Engineer: The target is a DUF3558 domain-containing protein from Nocardia: MRTAVGAVVVAAVVSGCGGGESGSAQPTTTTRDLEKIIVFNVCSELGDDALLEAGLDPATKRVLTDPPTGVSTWRVCNWKSLDNRYGVGSQRVDVFSTSHTLAETRVKESVTDLRDTTVGNRPGLIFREKNDPEACYVAFEAEQGMFEVAATWLSDEDNRTGDQCDLAAQYAAALEPNLPK

The starting nanobody, numbered sequentially, is: EVQLVESGGGLVEAGGSLRLSCVASGLTFDIKEMAWFRQVPGQEREFVSHISLSDGSTYYADSVKGRFTISRDNAKNAMYLQMNELKPDDTAVYYCAASKDPDDAVDFRRIYDFWGQGTQVTVSS

Modelled complex:
């Protein structure tokens, strides 16, 4: 008996005619053992060169997560933008490394304005969070789960022109080559 | 369906103490994690302290370890933060947060689904 996929939706088949099997396959639920997934630590493993190439100042690193035990489902840091790289004011750029997935993100109640995208060659999502309306998140697939990038205006920035989602996507594209597949 | 209300903030001189309270109401029986965060204007919310309602374990940011103590009173549906040896750098709006879903990244703001409105703590030098 194969194991990979759970029960298939029994099609409503009447023999021969009338109603076809037009039902969709039931989504399968897979259980990942998050305690065994090693999450790439963006706070220590993104080198200064990768950050500088993305337009981020390595000297401004802030660690947002410092979990109490070894394996963690999230590793999160941020940096300030080096300059007005995209013709807009200065940004705080958050980089999220996680064992959670795009599929989990699609069904999260706090996620709004969700749409598909591509970062490099990776499937991705663009979305917002209800409790953080000034940030836009760009997430993309990785073997561990996913990475996310968000861009937020610094509070004293007067030049707030440009779309936060476009900015997050640009930072994501610049960082993606240096993040594990 | 869960509401969190903080209290106990105020103005205090450096070296002083404050005790923050967070009272939870609504459908609270399945809350698994509770935490305190703080925020200074122009910065993201910063993790302060966490308590697990499953096993009672606690966790503190390095900047407050040894000075702050998190606790809970299950009978009152309340969580507390005892803040001792306060420094001007502790000045912030303090937020109570809660989650019904366990996650080992307890210092990450996005695992928490419920938030209070915050209480101001000001530490004068």
């Amino acid at each position: 008996m194969r194991t990979a996929v759970g029960a298939v939706v029994v099609a409503a088949v009447v023999s021969g005619c009338g109603g076809g099997e037009s039902g969709s396959a039931q989504p399968t639920t897979t259980t990942r053992d998050l305690e065994k997934i090693i999450v790439f630590n963006v706070c220590s493993e993104l080198g200064d060169d990768a950050l500088l190439e993305a337009g981020l100042d390595p000297a401004t690193k802030r660690v947002l997560t410092d979990p109490p035990t070894g394996v963690s489902t999230w590793r999160v840091c941020n940096w300030k933008s080096l300059d007005n790289r995209y013709g807009v004011g200065s940004q705080r750029v958050d980089v999220f490394s996680t064992s959670h997935t795009l599929a989990e993100t699609r069904v999260k109640e706090s996620v709004t304005d969700l749409r598909d995208t591509t970062v490099g060659n990776r499937p991705g999502l663009i979305f917002r969070e209800k409790n953080d309306p000034e940030a836009c998140y760009v997430a993309f697939e990785a073997e561990q789960g996913m990475f996310e990038v968000a861009a937020t205006w610094l509070s004293d920035e007067d030049n707030r022109t440009g779309d936060q989602c476009d900015l997050a996507a640009q930072y994501a594209a610049a960082l993606e080559p240096n993040l594990p597949k | 369906e869960v509401q969190l209300v903080e209290s106990g903030g105020g103005l205090v001189e450096a070296g002083g103490s404050l005790r923050l309270s967070c009272v939870a109401s609504g459908l609270t029986f399945d809350i698994k994690e509770m935490a305190w965060f703080r925020q200074v204007p122009g910065q993201e919310r910063e993790f302060v302290s966490h308590i697990s309602l499953s096993d009672g374990s606690t966790y503190y940011a390095d900047s407050v370890k040894g000075r702050f103590t998190i606790s809970r009173d299950n009978a009152k549906n309340a969580m507390y933060l005892q803040m001792n040896e306060l420094k001007p750098d502790d000045t912030a709006v303090y937020y109570c947060a809660a989650s019904k879903d366990p996650d080992d990244a307890v210092d990450f703001r996005r695992i928490y689904d419920f938030w209070g409105q915050g209480t101001q703590v000001t530490v004068s030098s």

Analyst: Every structure and outcome here comes from computation rather than measurement.

Engineer: The first trial edits the binder's CDR3 loop: D to Q at position 103 and D to K at 107. D103 hydrogen-bonds to target T73 and H100, and D107 grazes target L64 and T65. What do you predict for engagement?

Analyst: Probably weaker, so the start remains the running best. K107 forms a salt bridge with target D66, but Q103 keeps only the T73 bond, and binder A105 leaves target W74. The losses seem to outweigh the new charge pair.

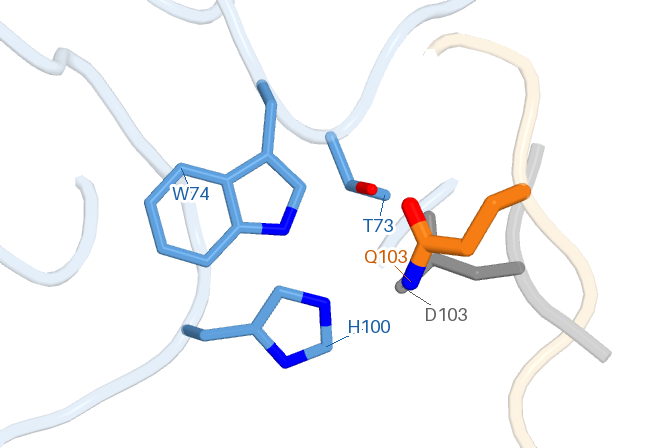
D to Q at 103 near target T73, W74 and H100, with the old side chain gray, the new one orange and target residues blue. Dashes in these pictures mark polar contacts in a single prediction; a bond that most other predictions lack is treated as absent in the text.

Engineer: Suppose CDR3 takes F to V at 108, R to I at 109 and I to V at 111. F108 rests on target T65, W74, V76 and F96, R109 bonds to target D132 and Y137, and I111 skims target W74. What happens to binding?

Analyst: It is predicted to improve greatly, and this becomes the running best. The pose shifts: V108 sits on target V76 and F96, I109 on E129, N131 and D132, and V111 on W74. Binder R110 also reaches W74, and framework R45 bonds to target N131. Smaller side chains may let the loop settle closer, though no single edit can be credited.

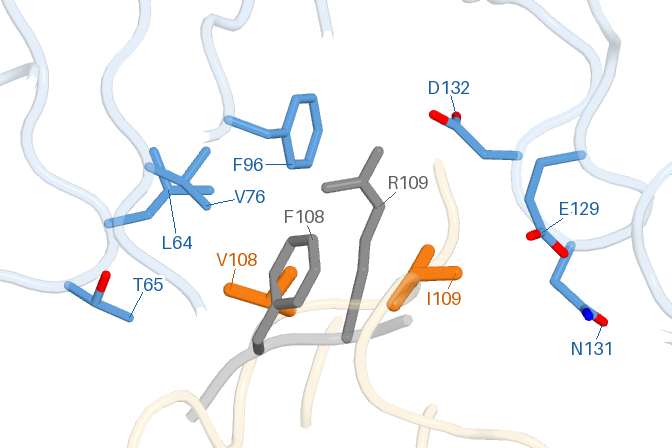
F to V at 108 and R to I at 109, with target V76, F96, E129, N131 and D132.

Engineer: Claim: D to H at 104, V to Y at 108 and D to Q at 113, all in CDR3, beat the running best. D104 brushes target P68 and S72, V108 contacts target V76 and F96, and D113 grazes target K108. Agree?

Analyst: Disagree; predicted binding is about equal, so the edits are dropped. Y108 keeps both contacts and hydrogen-bonds to target N78, while H104 and Q113 stay peripheral. Position 108 apparently can hold a ring.

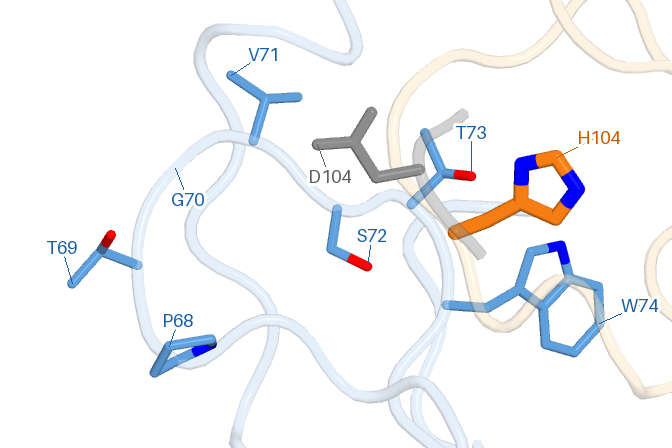
D to H at 104 beside target P68, S72 and W74.

Engineer: Predict the effect of D to Y at 107 and R to Y at 110. D107 skims target L64 and T65. R110, also in CDR3, lies against target W74, F96, F127 and Y137, forms a salt bridge with E148, and bonds through its backbone to the like-charged K108.

Analyst: Probably much weaker engagement, with no reliable placement of the binder. Arginine can lie along aromatic rings while pairing with an acid. Tyrosine lacks that charge, a plausible cause, although position 107 changes too.

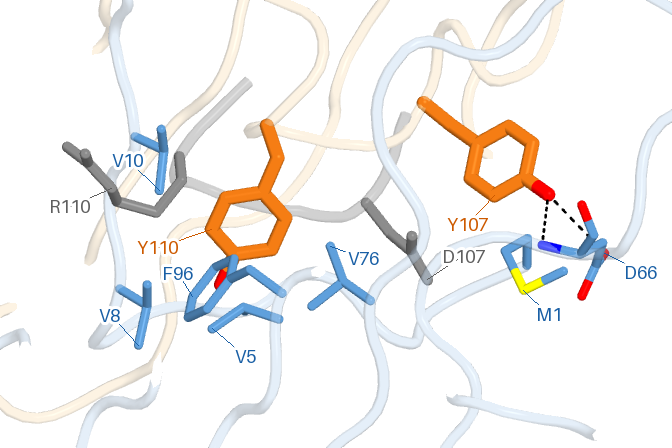
R to Y at 110 and D to Y at 107, with target D66, V76 and F96.

Engineer: Suppose CDR3 gets P to Y at 102 and V to I at 111. P102 lightly touches target V71 and T73, and V111 rests on target W74.

Analyst: Predicted binding changes little, so the running best stands. I111 still covers W74, and Y102 finds no lasting partner. Binder D101 gains bonds to target T73 and W74, while framework E44 loses its salt bridge to target R92, perhaps an even trade.

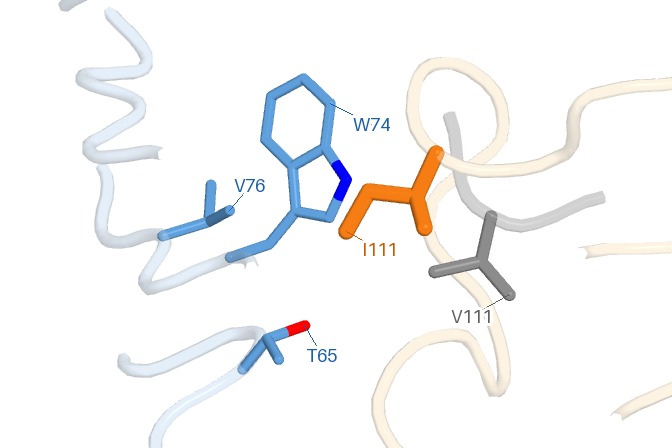
V to I at 111 near target T65, W74 and V76.

Engineer: Claim: D to N at 103 with V to W at 111 improves predicted binding. Both old residues touch target W74, and D103 also hydrogen-bonds to target T73.

Analyst: Disagree; predicted binding is far worse, and the binder has no dependable pose. Removing a charge and adding bulk around the same tryptophan may unsettle the loop, but the two effects can't be separated.

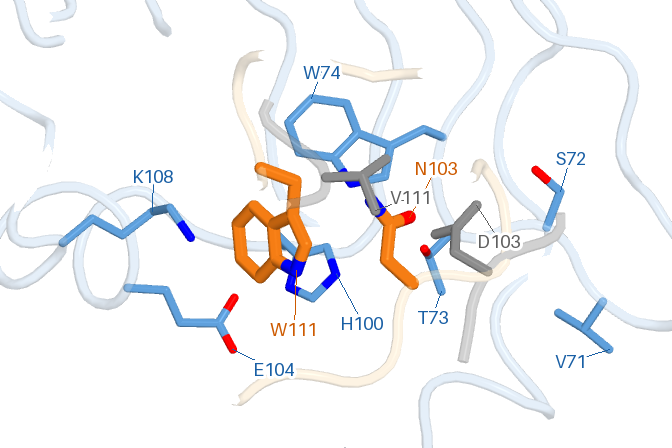
D to N at 103 and V to W at 111, with target T73, W74 and H100.

Engineer: What do you predict for D to G at 101, D to G at 103 and Y to R at 112, all in CDR3? D101 leans on target H100, D103 holds target T73 and W74, and Y112 brushes target K108.

Analyst: Probably far weaker engagement, without a trustworthy pose. The glycines remove contacting side chains and may loosen the loop, while arginine could bring positive charge near target K108.

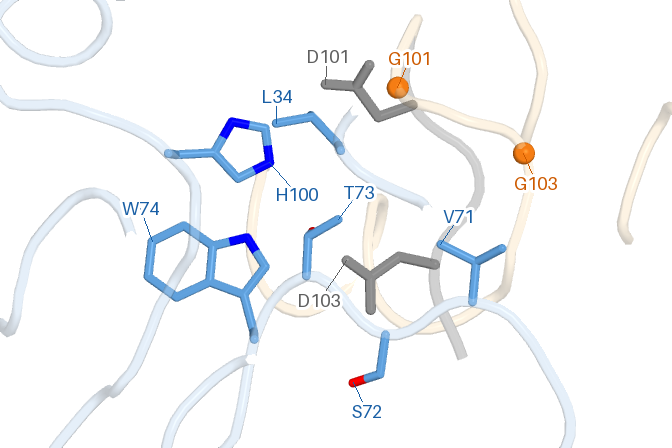
D to G at 101 and 103, laid onto the earlier pose by target T73, W74 and H100.

Engineer: Suppose we combine D to N at 104, V to I at 108, R to Y at 110 and Y to W at 112. D104 grazes target P68 and S72, and Y112 target K108. V108 sits on target V76 and F96, and R110 links the target's aromatic patch to E148.

Analyst: Binding is expected to weaken sharply, and no clear pose emerges. Tyrosine at 110 recurs with different companions, which strengthens the suspicion that losing arginine is costly.

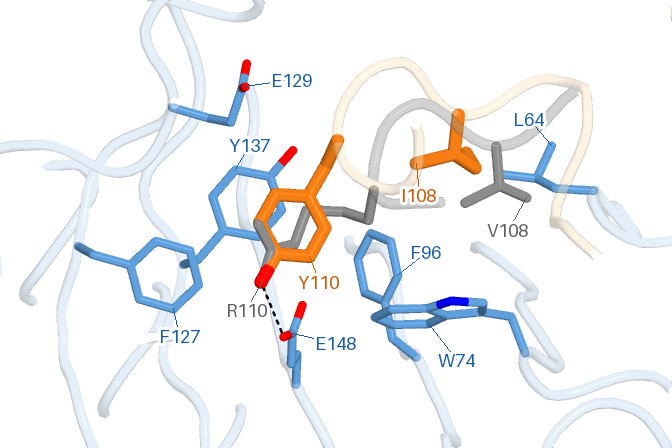
R to Y at 110 and V to I at 108, with target W74, F96, Y137 and E148.

Engineer: Claim: D to Q at 101, I to K at 109 and V to W at 111 improve modelled binding. The old residues touch, respectively, target H100, the E129, N131 and D132 stretch, and W74.

Analyst: Disagree; it is predicted to bind worse. In a shifted pose, K109 pairs with target D132, and W111 spreads over W74, H100 and K108, so tryptophan can fit. But Q101 loses contact, binder R45 releases target N131, and binder V108 leaves target F96. The salt bridge apparently doesn't repay that.

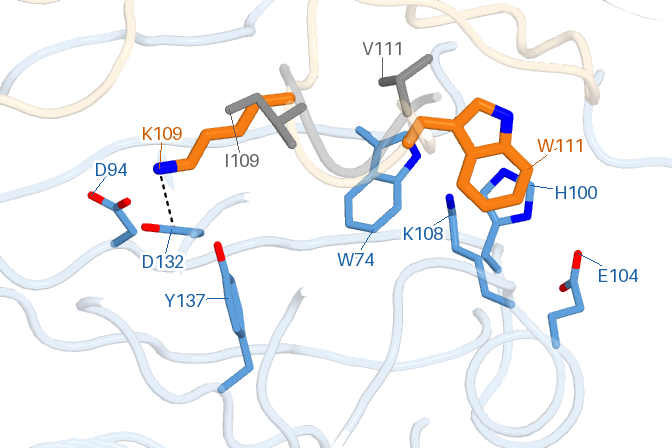
I to K at 109 and V to W at 111, with target W74, H100, K108 and D132.

Engineer: Predict the consequence of D to Y at 104, R to W at 110 and D to F at 113. D104 skims target P68 and S72, R110 sits among the target's aromatics by E148, and D113 skims target K108.

Analyst: Probably much weaker engagement. The binder docks differently, with Y104 on target P67, W110 across a patch including L64, W74 and F96, and F113 around H100 and K108. The rings find surface to cover, but seemingly can't replace arginine's pairing with E148.

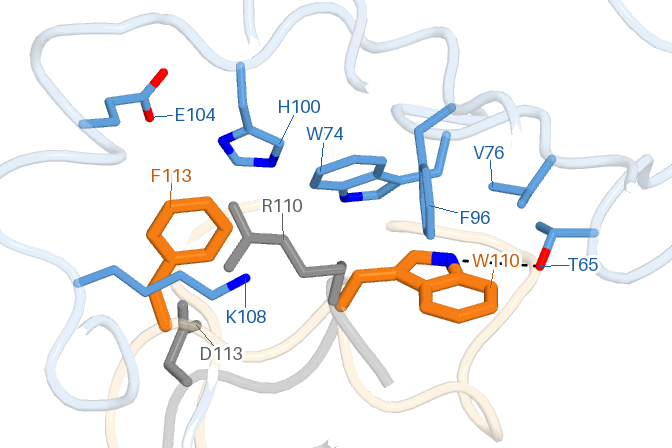
R to W at 110 and D to F at 113, with target W74, F96, H100 and K108.

Engineer: Suppose we introduce D to N at 107, I to P at 109 and D to Q at 113. D107 brushes target L64 and T65, I109 lies along target E129, N131 and D132, and D113 brushes target K108.

Analyst: Predicted binding drops a long way. N107 stays marginal and Q113 meets target K108, but P109 has no stable contact. The pose shifts, and binder V108 leaves target F96. Proline's constrained backbone may bend this stretch away from the target.

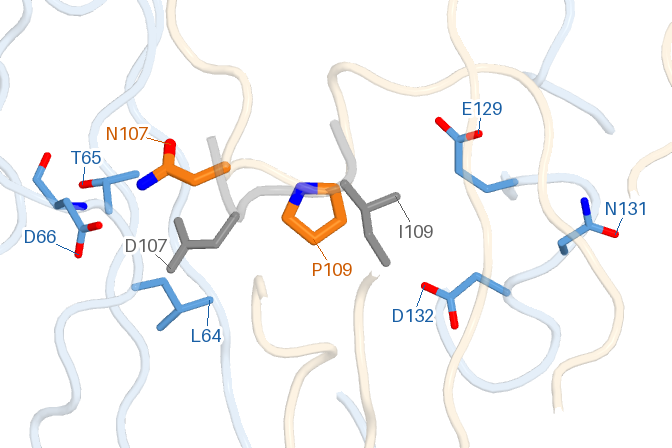
D to N at 107 and I to P at 109, with target L64, T65, E129, N131 and D132.

Engineer: Claim: D to N at 101 with R to E at 110 is an improvement. D101 touches target H100, and R110 pairs with target E148 close to target K108.

Analyst: Disagree; predicted binding is far worse, with no credible pose. Glutamate might suit the nearby lysine, but it would face E148 with the same charge, and repulsion is a reasonable guess.

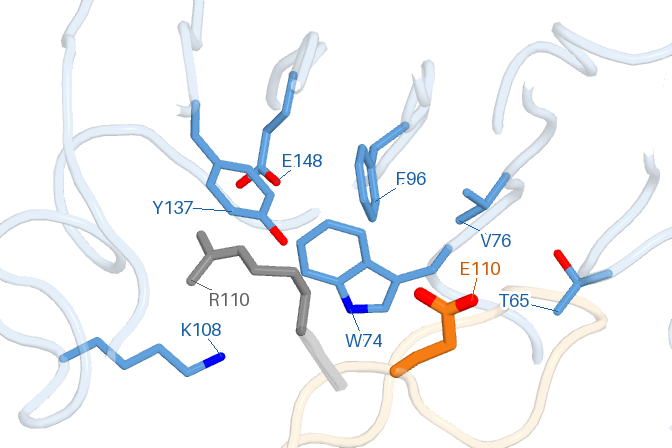
R to E at 110, laid onto the earlier pose by target W74, K108 and E148.

Engineer: What do you predict for D to M at 101, D to E at 103, D to G at 104 and R to L at 110? The aspartates touch target H100, T73 with W74, and lightly P68 with S72, respectively. R110 holds the target's aromatics and E148.

Analyst: Probably far weaker engagement, with placement unresolved. Leucine offers hydrophobic surface without arginine's reach or charge, though the other edits may share the blame.

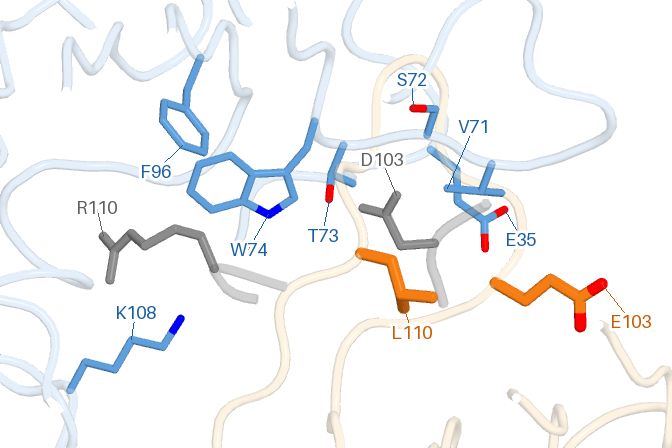
R to L at 110 and D to E at 103, laid onto the earlier pose by target T73, W74 and F96.

Engineer: Suppose we make V to L at 108 and D to Y at 113. V108 contacts target V76 and F96, and D113 grazes target K108.

Analyst: Binding is expected to weaken greatly. L108 touches target T65, W74 and V76 but misses F96, and Y113 rests on target K108. Losing F96 may matter, but these contacts don't explain so large a drop.

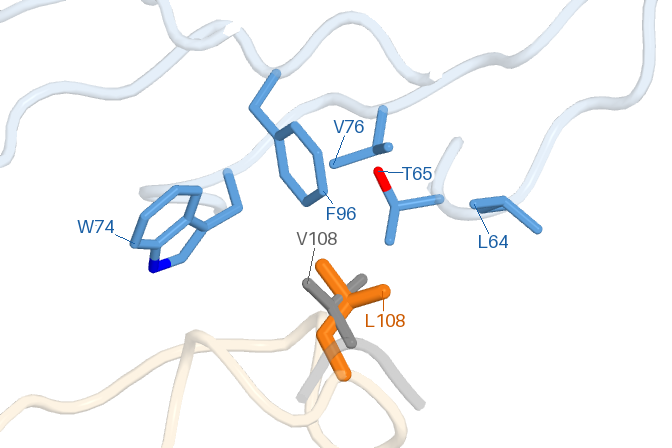
V to L at 108 with target T65, W74, V76 and F96.

Engineer: Claim: D to Y at 103, D to M at 107 and R to D at 110 beat the running best. D103 bonds to target T73 and touches W74, D107 skims target L64 and T65, and R110 bridges to target E148.

Analyst: Disagree; it is expected to bind far worse, and its pose is uncertain. An acid again replaces arginine opposite target E148, probably turning attraction into repulsion.

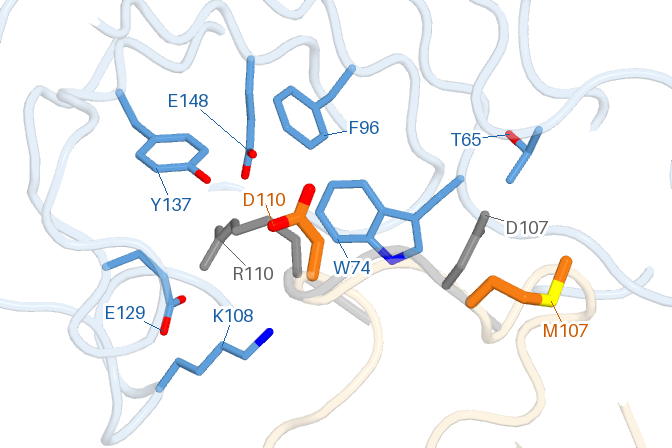
R to D at 110 and D to M at 107, laid onto the earlier pose by target T65, W74 and E148.

Engineer: Predict the result of F to L at 29 in CDR1, with S to A at 99 and D to S at 103 in CDR3. F29 and S99 have no consistent target contact, while D103 holds target T73 and W74.

Analyst: Probably no real change in engagement, so none is kept. L29 and A99 stay off the target, and S103 only brushes target V71 through W74. Binder P102 gains a backbone bond to T73, which may compensate. Acidity at 103 appears dispensable.

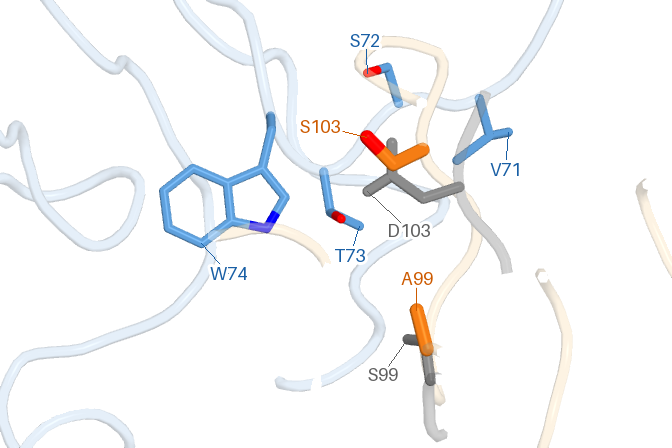
D to S at 103 and S to A at 99, with target V71, S72, T73 and W74.

Engineer: Suppose P to K at 102 accompanies D to S at 103. P102 grazes target V71 and T73, and D103 engages target T73 and W74.

Analyst: Binding is predicted to improve, making this the running best. K102 bonds through its backbone to target T73, and S103 rests on W74. Serine brought no gain in the previous combination, so lysine may be helping, perhaps by letting the backbone adjust.

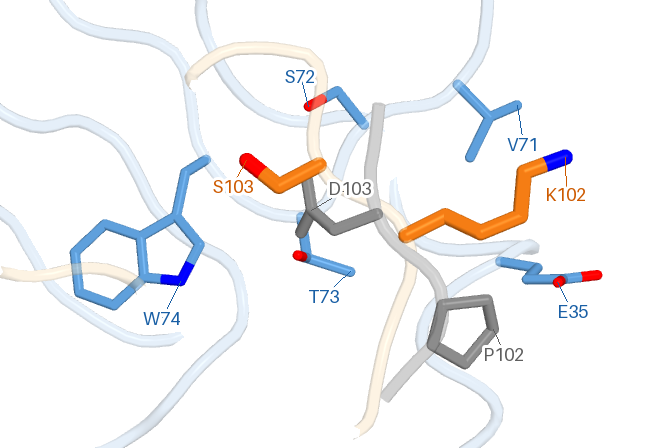
D to S at 103 and P to K at 102, with target E35, T73 and W74.

Engineer: Claim: F to L at 29, E to N at 33, D to G at 104 and D to V at 107 improve predicted binding. F29 and E33, in CDR1, lack stable contacts. D104 now touches target P67 and S72 and bonds through its backbone to T65 and S72, while D107 pairs with target R62.

Analyst: Agree, it is predicted to bind better, and all these edits carry forward. L29 and N33 remain off the target, G104 keeps the S72 bond, and V107 trades the salt bridge for packing against target L64. In the shifted pose, binder D101 engages target W74 and H100, and binder K102 reaches target E35, although S103 leaves W74. A flexible glycine and a hydrophobic valine may seat the loop better, but neither is tested alone.

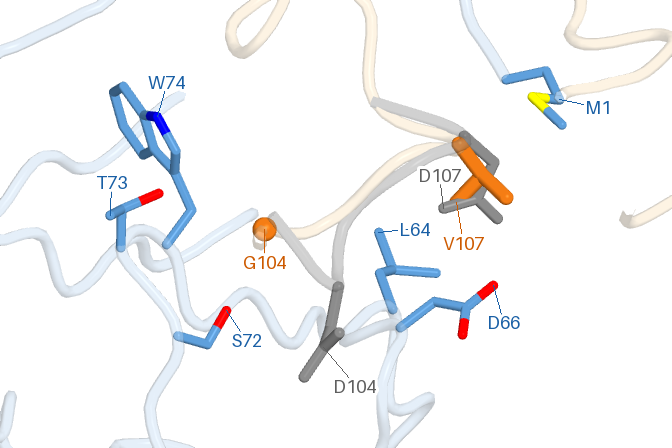
D to G at 104 and D to V at 107, with the old binder laid onto the new pose by target L64, D66 and S72.

Engineer: Which design is best overall?

Analyst: That last one, predicted to bind far better than the start, with a confidently modelled interface: EVQLVESGGGLVEAGGSLRLSCVASGLTLDIKNMAWFRQVPGQEREFVSHISLSDGSTYYADSVKGRFTISRDNAKNAMYLQMNELKPDDTAVYYCAASKDKSGAVVVIRVYDFWGQGTQVTVSS

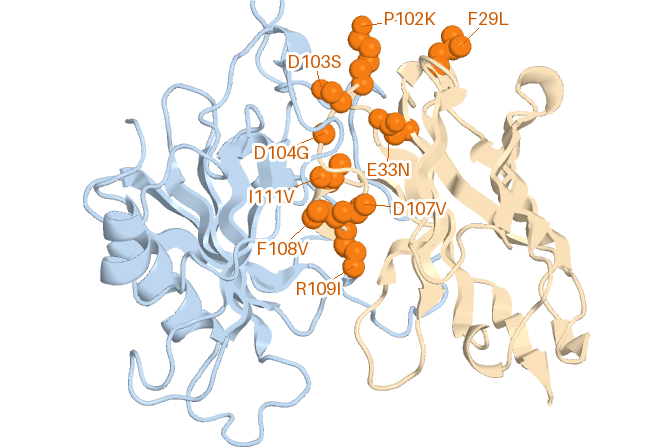
The final complex, with the target pale blue, the binder pale orange and side chains that differ from the start as orange spheres.

Engineer: What does this target want from a binder?

Analyst: The predictions favor a CDR3 anchored by R110, lying against target W74, F96, F127 and Y137 and paired with E148. Around it they favor compact hydrophobic side chains: binder V107 and V108 over target L64, V76 and F96, I109 along E129 to D132, and V111 on W74. Binder D101, K102, S103 and G104 supply hydrogen bonds, many through the backbone, to target E35, S72 to W74, and H100. From the framework, E44 pairs with target R92 and R45 holds target N131.

They disfavor replacing R110: aromatic, aliphatic and acidic substitutes all fare far worse, though always alongside other edits. Combinations that replace D101, put proline at 109 or pull position 108 off target F96 also fare worse. An added salt bridge or a larger ring does not by itself promise better predicted binding.